Client: The target is a UvrD-like helicase C-terminal domain-containing protein from Collinsella: MVYPEFSPTASLRAASNETHNGVWAIPESLAQRYCEFLDPVILRRSVATQTANASSICNFGKAKGRTYDHVLIYPVADMASWLQDASTDLKPQTRSKLYVAITRARFSAGFVVADNKINELPDTLSVWKP

The starting nanobody, numbered sequentially like the target, is: EVQLVESGGGLVQAGDSLRLSCTASGRTSRIRDIAWFRQAPGKEREFVSVIARVFGPTDYADSVRGRFSISADSAKNTVYLQMNSLKPEDTAVYYCAVAVRLGLRLATRPEQYDHWGQGTQVTVSS

A model of the two together, with the target as the first chain:
């Protein structure tokens, strides 16, 4: 019996929807593993952003009005600075994209964070580990 | 850690106004949302108002909407609750609370808040 790409993956995603909630920091080196774990919708600024592979990859503006179980956000620089320090002033366009990106998530929103910045994050974000 | 000090409570008559202040100190760069909650004797702590950086600037419980106004002075790390047209039903200990964790939605439940002040008593007599 060898049809492995179907049933077990669906069961794992259903369980993850109930146990993997909230906002997470995802080390960049683990982004592909994270996508294999959840198959989130990837949100990014443009096609120029290099991302992990996922079933759906979408620009921030195109995600408006839709809701997904899980999103993985590739932040722009102002968003990344804000993750490090919540007092960072967000320009109106960046704040609007951040709002839209996070609120697309039904269960979890992950932010890709450069590996060398993970240890600098405030303790207010959970860091995902496989 | 974040410390919170509330002030401005007191005894007033129905119809009066009162302004509460909440000043945050310590690691204030971690603050994502600041809210007011209140607790009347024998009741659970209930949401009053919140100010947030991402999910919209402000929100209010239906029972206070149109009478209360939340505002912030970020330079002083202070949040204000202007309470107008006070009613005896507004009598409670008012708590300032801070969420440092970013959630998926606006934080209106007590368990979403990480740091709390000591509370300030507001008493509204008939």
């Amino acid at each position: 019996m060898v049809y492995p790409e179907f049933s077990p993956t669906a069961s794992l995603r259903a369980a993850s929807n109930e146990t993997h909630n909230g906002v997470w920091a995802i080390p960049e080196s683990l982004a592909q593993r994270y996508c294999e774990f959840l198959d989130p919708v990837i949100l990014r600024r443009s096609v120029a952003t290099q991302t992990a592979n996922a079933s759906s990859i979408c620009n921030f503006g195109k995600a408006k009005g839709r809701t997904y179980d899980h999103v993985l956000i590739y932040p722009v620089a102002d968003m990344a600075s804000w993750l490090q320090d919540a007092s960072t002033d967000l320009k109106p366009q960046t704040r609007s994209k951040l709002y839209v990106a996070i609120t697309r998530a039904r269960f979890s929103a992950g932010f890709v964070v450069a590996d060398n910045k993970i240890n600098e994050l405030p303790d207010t974000l959970s860091v995902w580990k496989p | 850690e974040v410390q919170l000090v509330e002030s401005g409570g007191g005894l007033v008559q129905a119809g009066d106004s009162l302004r509460l202040s909440c000043t945050a100190s310590g690691r204030t760069s971690r603050i994502r949302d600041i809210a007011w909650f209140r607790q009347a004797p024998g009741k659970e702590r209930e949401f009053v108002s919140v100010i947030a950086r991402v999910f919209g600037p402000t929100d209010y419980a239906d029972s206070v909407r149109g009478r209360f106004s939340i505002s912030a002075d970020s330079a002083k790390n202070t949040v204000y609750l202007q309470m107008n047209s006070l009613k005896p039903e507004d009598t409670a200990v008012y708590y300032c609370a801070v969420a440092v964790r970013l959630g998926l939605r606006l934080a209106t439940r007590p368990e979403q808040y990480d740091h709390w002040g000591q509370g300030t008593q507001v008493t509204v007599s008939s």

Consultant: All structures and binding outcomes here are computed, not measured.

Client: What happens on changing the binder's isoleucine 31 to leucine and glycine 103 to isoleucine?

Consultant: Predicted binding is weaker. The original residues only graze the target, Ile31 at Ala86 and Gly103 at Val23 and Ile102. The variant has no reliable pose, so the cause is unclear, and the starting design remains the reference.

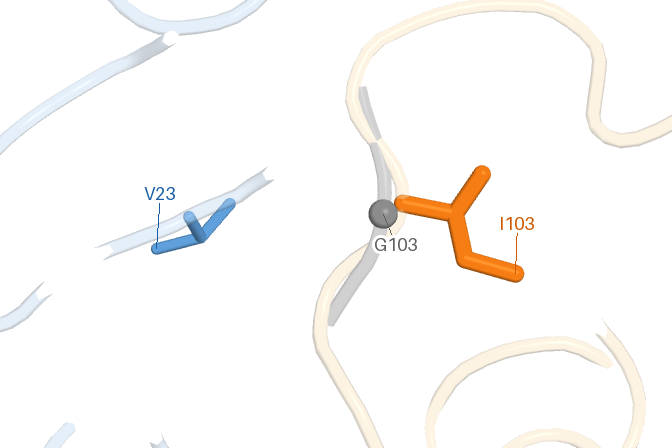
Glycine 103 to isoleucine near target Val23, with the old side chain gray, the new one orange and target residues blue. Dashes in these pictures mark polar contacts in a single prediction; the text follows the consensus of the predictions, so the two can differ.

Client: And arginine 30 to lysine with glycine 103 to tyrosine?

Consultant: This variant is predicted to bind much more tightly and becomes the reference. Lys30 loses the salt bridge to target Asp123, and Tyr103 only brushes the target. Binder Arg32, however, gains hydrogen bonds to the backbone of target Trp82 and Leu83. The benefit may be indirect, and neither replacement can take sole credit.

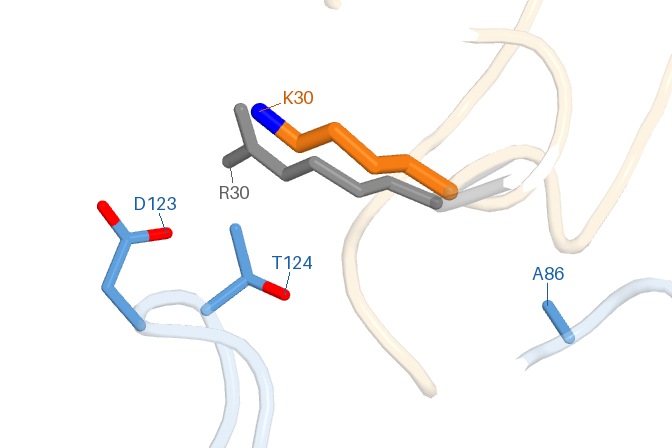
Arginine 30 to lysine, with target Ala86, Asp123 and Thr124.

Client: What about isoleucine 31 to methionine and leucine 104 to tryptophan?

Consultant: The pair is expected to reduce affinity sharply. In the reference, Leu104 in CDR3 nestles against target Gly22, Ala105, Phe107, Ser108 and Ala109. Tryptophan may be too bulky there, but the pose is uncertain and Met31 could also be responsible.

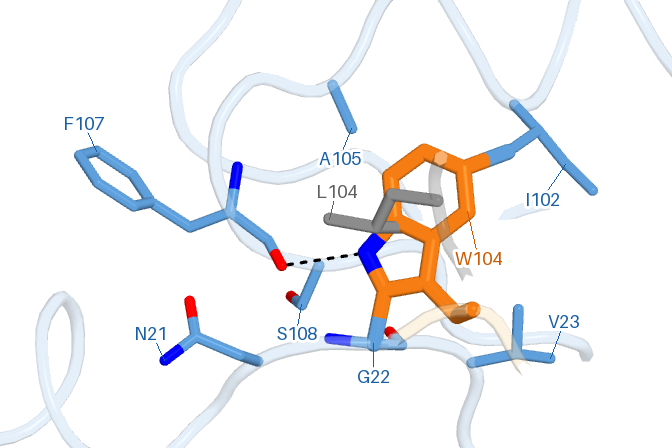
Leucine 104 to tryptophan, with target residues including Gly22, Ala105 and Phe107.

Client: How does valine 100 to alanine fare?

Consultant: Predicted binding is essentially unchanged, so the reference stays. Valine's backbone hydrogen bond to target Thr124 fades to a light touch, while binder Leu102 gains contact with target Ile102, perhaps compensating.

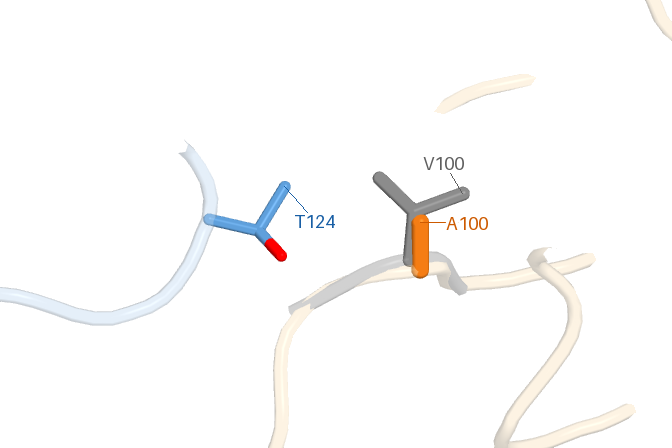
Valine 100 to alanine beside target Thr124.

Client: Suppose we change valine 54 to threonine and leucine 104 to phenylalanine.

Consultant: That is a far poorer predicted binder, with no dependable pose. Val54 in CDR2 normally rests against target Trp82 and Leu90 and makes a backbone hydrogen bond to Arg95. Threonine brings a hydroxyl to that greasy patch, while phenylalanine may crowd Leu104's site. Either could be costly.

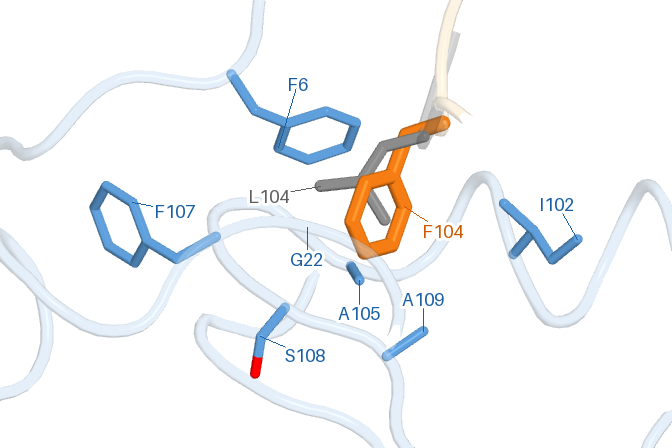
Leucine 104 to phenylalanine, with target residues including Gly22, Phe107 and Ala109.

Client: What does isoleucine 31 to asparagine do alone?

Consultant: It is predicted to weaken binding greatly. Ile31 hardly reaches target Ala86, so its contacts don't explain this. All three variants replacing it lack a trustworthy pose, suggesting that it supports the shape of CDR1.

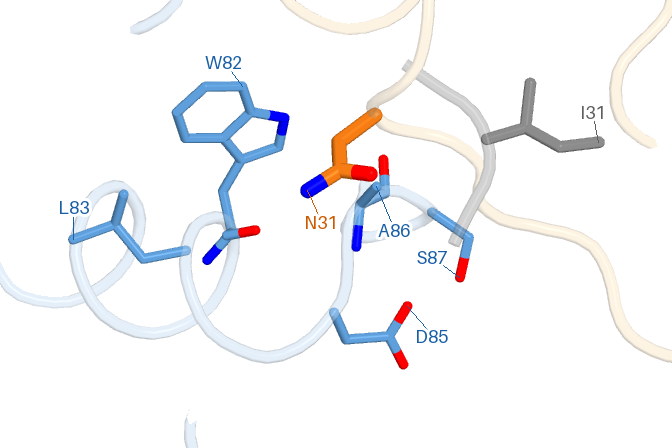
Isoleucine 31 to asparagine, overlaid on the reference pose, with target Trp82, Leu83 and Ala86.

Client: What about lysine 30 to arginine with valine 100 to leucine?

Consultant: This is expected to enhance affinity, and both carry forward into the reference. Arg30 restores the salt bridge to target Asp123, a carboxylate well suited to arginine's guanidinium group. Leu100 keeps the backbone hydrogen bond to target Thr124, and binder Arg101 gains one to that residue's backbone. The two contributions can't be separated.

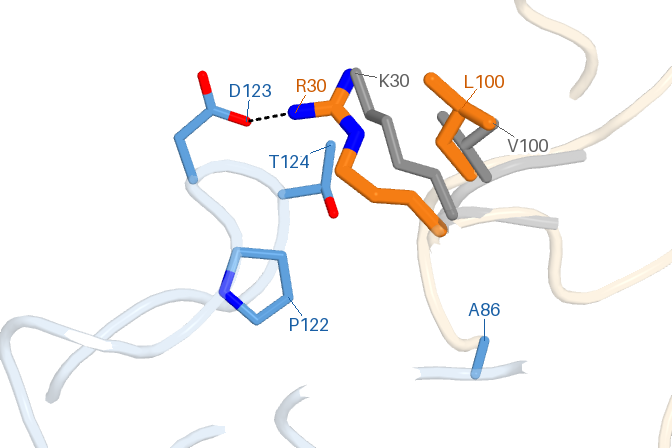
Lysine 30 to arginine and valine 100 to leucine, with target Ala86, Pro122, Asp123 and Thr124.

Client: And arginine 32 to threonine?

Consultant: The variant is predicted to bind much more weakly. Arg32 donates hydrogen bonds to the backbone of target Trp82 and Leu83 and lies against Ala86. Threonine, probably too short, keeps no stable contact. Binder Arg53 and Arg105 also lose interactions with target Ser87 and Thr103, respectively.

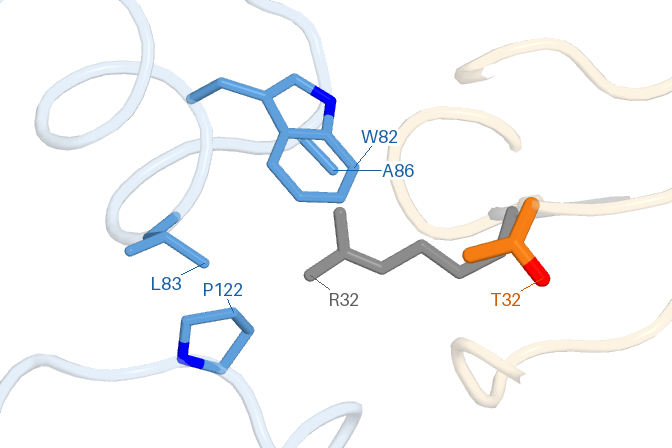
Arginine 32 to threonine, with target Trp82, Leu83, Ala86 and Pro122.

Client: What if we change leucine 102 to valine and tyrosine 103 to valine?

Consultant: Predicted binding is far weaker, and the pose is unresolved. Binder Leu102 sits against target Val23 and Trp82, which valine may be too short to reach. Losing Tyr103 could matter too, despite its faint contacts.

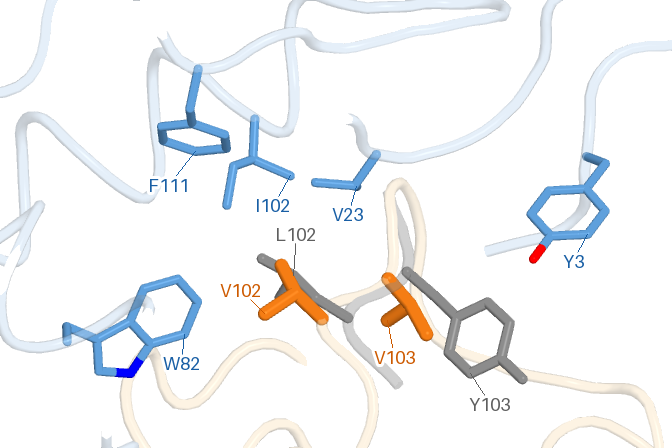
Leucine 102 to valine and tyrosine 103 to valine, with target residues including Val23, Trp82 and Ile102.

Client: How about proline 57 to tyrosine?

Consultant: It is a comparable predicted binder and isn't kept. Both residues lean on target Tyr99. Binder Phe55 gains contact with target Arg95 but leaves Ile102, and binder Val54 loses its hydrogen bond to Arg95, so gains and losses may cancel.

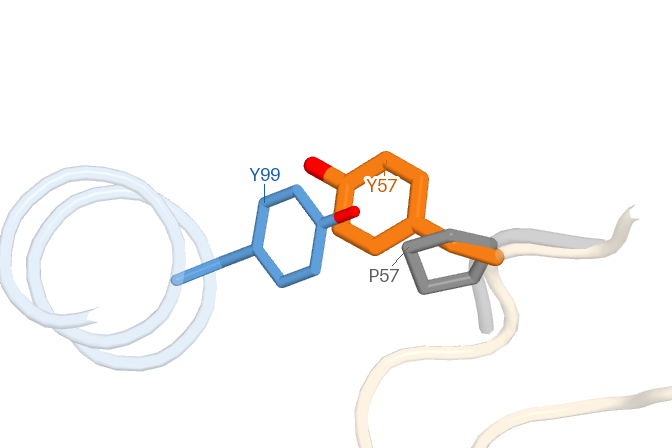
Proline 57 to tyrosine beside target Tyr99.

Client: And proline 57 to threonine?

Consultant: That replacement is predicted to strengthen binding and joins the reference. Thr57 also meets target Tyr99, and binder Phe55 again gains Arg95. Unlike with tyrosine, Val54's hydrogen bond and Phe55's contact with target Ile102 survive, which may explain the difference. Still, Phe55 leaves target Trp82 and binder Arg105 leaves Thr103, so the contacts are only a partial explanation.

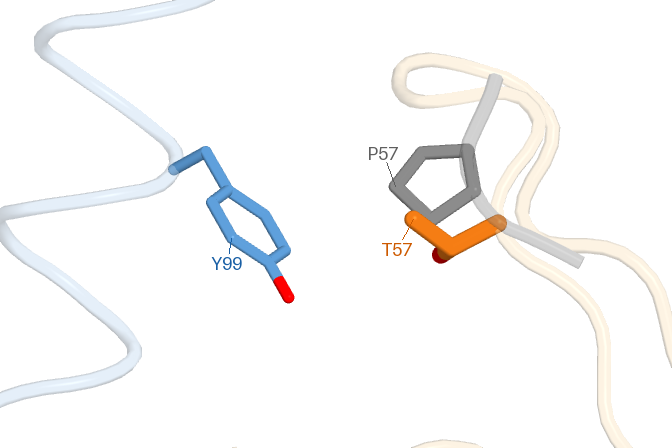
Proline 57 to threonine beside target Tyr99.

Client: What comes of arginine 32 to tryptophan?

Consultant: It is expected to reduce affinity greatly. Tryptophan lies against target Trp82 and Ala86 but makes neither of arginine's hydrogen bonds, and binder Leu104 slips from target Ala109. Bulk apparently cannot substitute for well-placed hydrogen bond donors.

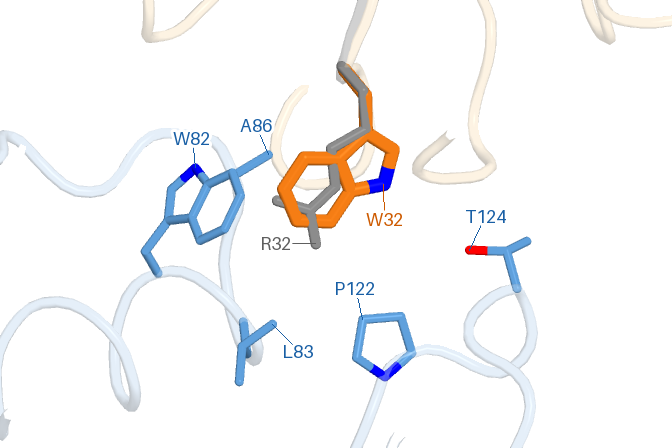
Arginine 32 to tryptophan, with target residues including Trp82, Leu83 and Ala86.

Client: Consider isoleucine 34 to leucine with proline 110 to leucine.

Consultant: Predicted binding barely moves, and the reference stands. Neither binder position, in CDR1 and CDR3 respectively, touches the target consistently before or after.

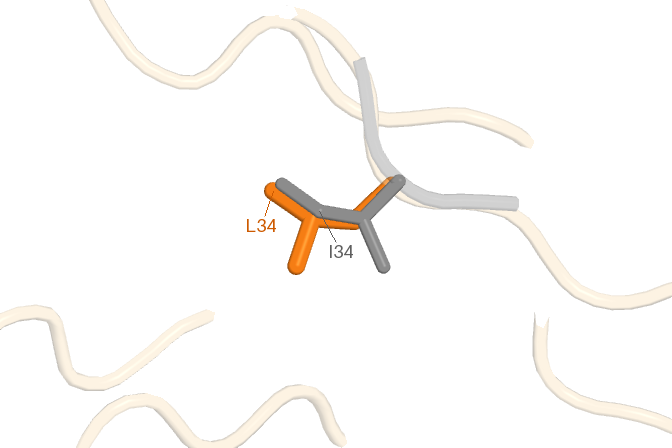
Isoleucine 34 to leucine, with no target residue close enough to draw.

Client: And arginine 109 to glycine with proline 110 to leucine?

Consultant: The variant is predicted to bind about as tightly and isn't adopted. Old and new residues alike lack lasting target contacts, which probably explains why even removing a charge is tolerated.

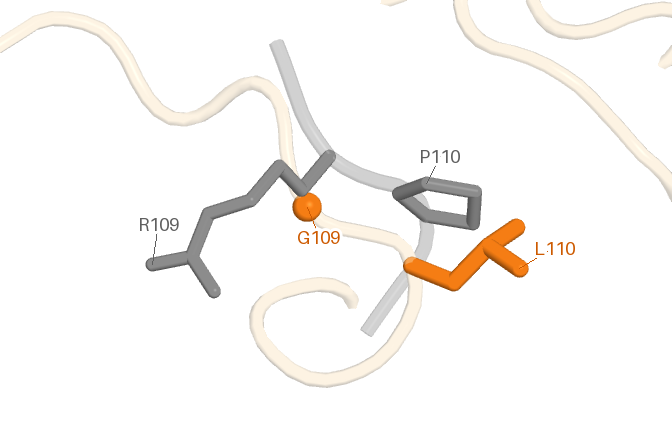
Arginine 109 to glycine and proline 110 to leucine, with no target residue close enough to draw.

Client: What about arginine 32 to glycine and leucine 102 to serine?

Consultant: This is a much poorer predicted binder, without a credible pose. Glycine removes the side chain that bonds to the backbone of target Trp82 and Leu83, and serine is small and polar for the hydrophobic surface at Val23 and Trp82. Both plausibly contribute.

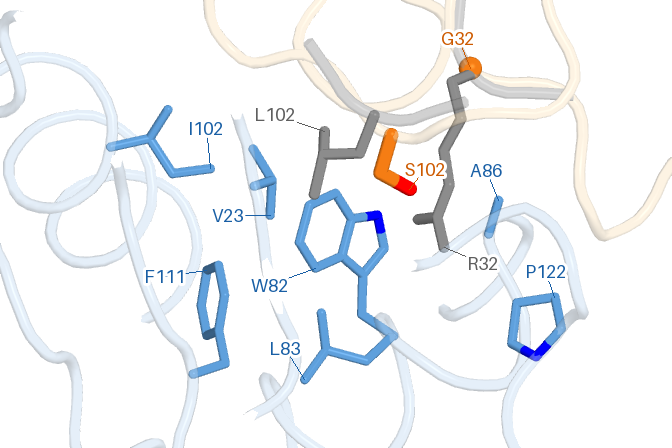
Arginine 32 to glycine and leucine 102 to serine, overlaid on the reference pose, with target Val23, Trp82 and Leu83.

Client: How do arginine 101 to tyrosine and leucine 102 to methionine fare?

Consultant: Together they are predicted to weaken binding substantially. Tyr101 keeps contact with target Thr124 and a hydrogen bond to Ser126, but loses the bond to Thr124's backbone. Met102 adds target Leu83 and Leu125 to Val23 and Trp82, yet binder Leu104 loses Gly22, Ser108 and Ala109. Added contact at one position may displace the loop at another.

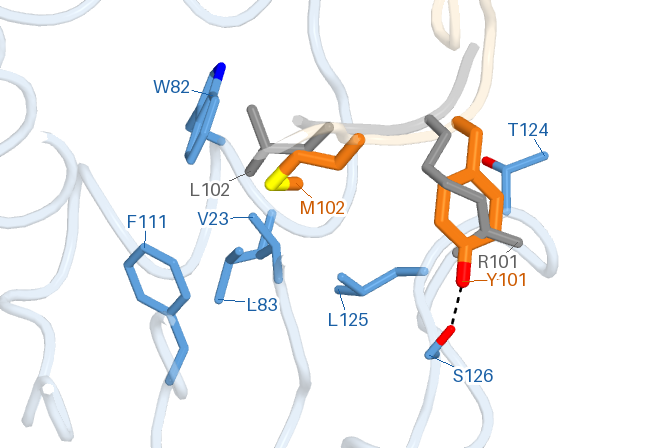
Arginine 101 to tyrosine and leucine 102 to methionine, with target residues including Val23, Trp82, Thr124 and Ser126.

Client: And arginine 32 to isoleucine with arginine 101 to histidine?

Consultant: Predicted binding is weaker. Ile32 merely skims target Ala86, without arginine's hydrogen bonds to Trp82 and Leu83. His101 still rests on target Thr124 but no longer bonds to it or Ser126. Either loss could account for the drop.

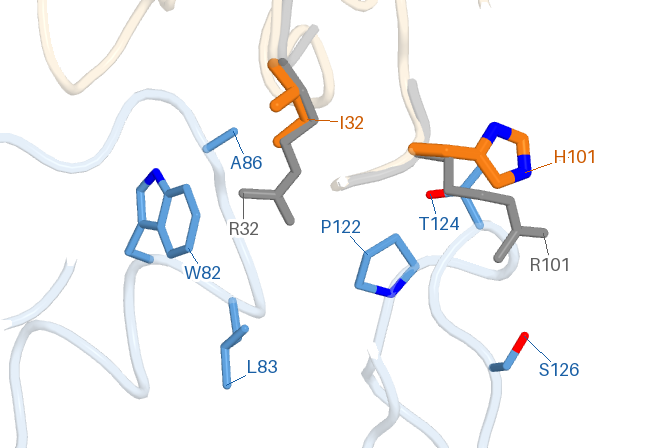
Arginine 32 to isoleucine and arginine 101 to histidine, with target residues including Trp82, Ala86, Thr124 and Ser126.

Client: Which design comes out best overall?

Consultant: The one combining proline 57 to threonine, valine 100 to leucine and glycine 103 to tyrosine, with Arg30 restored. It is predicted to bind much more tightly than the start, with a confidently modelled interface.

Its sequence is: EVQLVESGGGLVQAGDSLRLSCTASGRTSRIRDIAWFRQAPGKEREFVSVIARVFGTTDYADSVRGRFSISADSAKNTVYLQMNSLKPEDTAVYYCAVALRLYLRLATRPEQYDHWGQGTQVTVSS

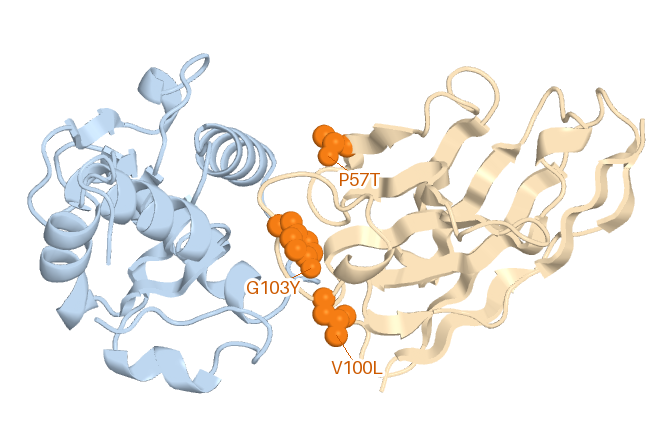
The final complex, with the target pale blue, the binder pale orange and side chains differing from the start as orange spheres.

Client: So what does this target want from a binder?

Consultant: The predictions favor long hydrogen bond donors around a hydrophobic center. The clearest case is binder Arg32, reaching the backbone of target Trp82 and Leu83. Arg30 pairs with target Asp123, though lysine is tolerated, and Arg101 bonds to target Thr124 and Ser126.

In the center, they favor moderately sized aliphatic residues: Val54 against target Trp82 and Leu90, Leu102 against Val23 and Trp82, and Leu104 by Gly22, Ala105 and Phe107. That evidence comes from paired replacements, so it is less certain. Binder Phe55, never varied, covers target Arg95, Leu98, Tyr99 and Ile102, with small Thr57 preferred alongside it. Leu100 and Tyr103 are worth retaining, although neither is tested alone.

Binder positions 34, 109 and 110 appear to offer little. The predictions argue against replacing Arg32 or Ile31, shrinking Leu102, or putting an aromatic ring at binder position 101 or 104.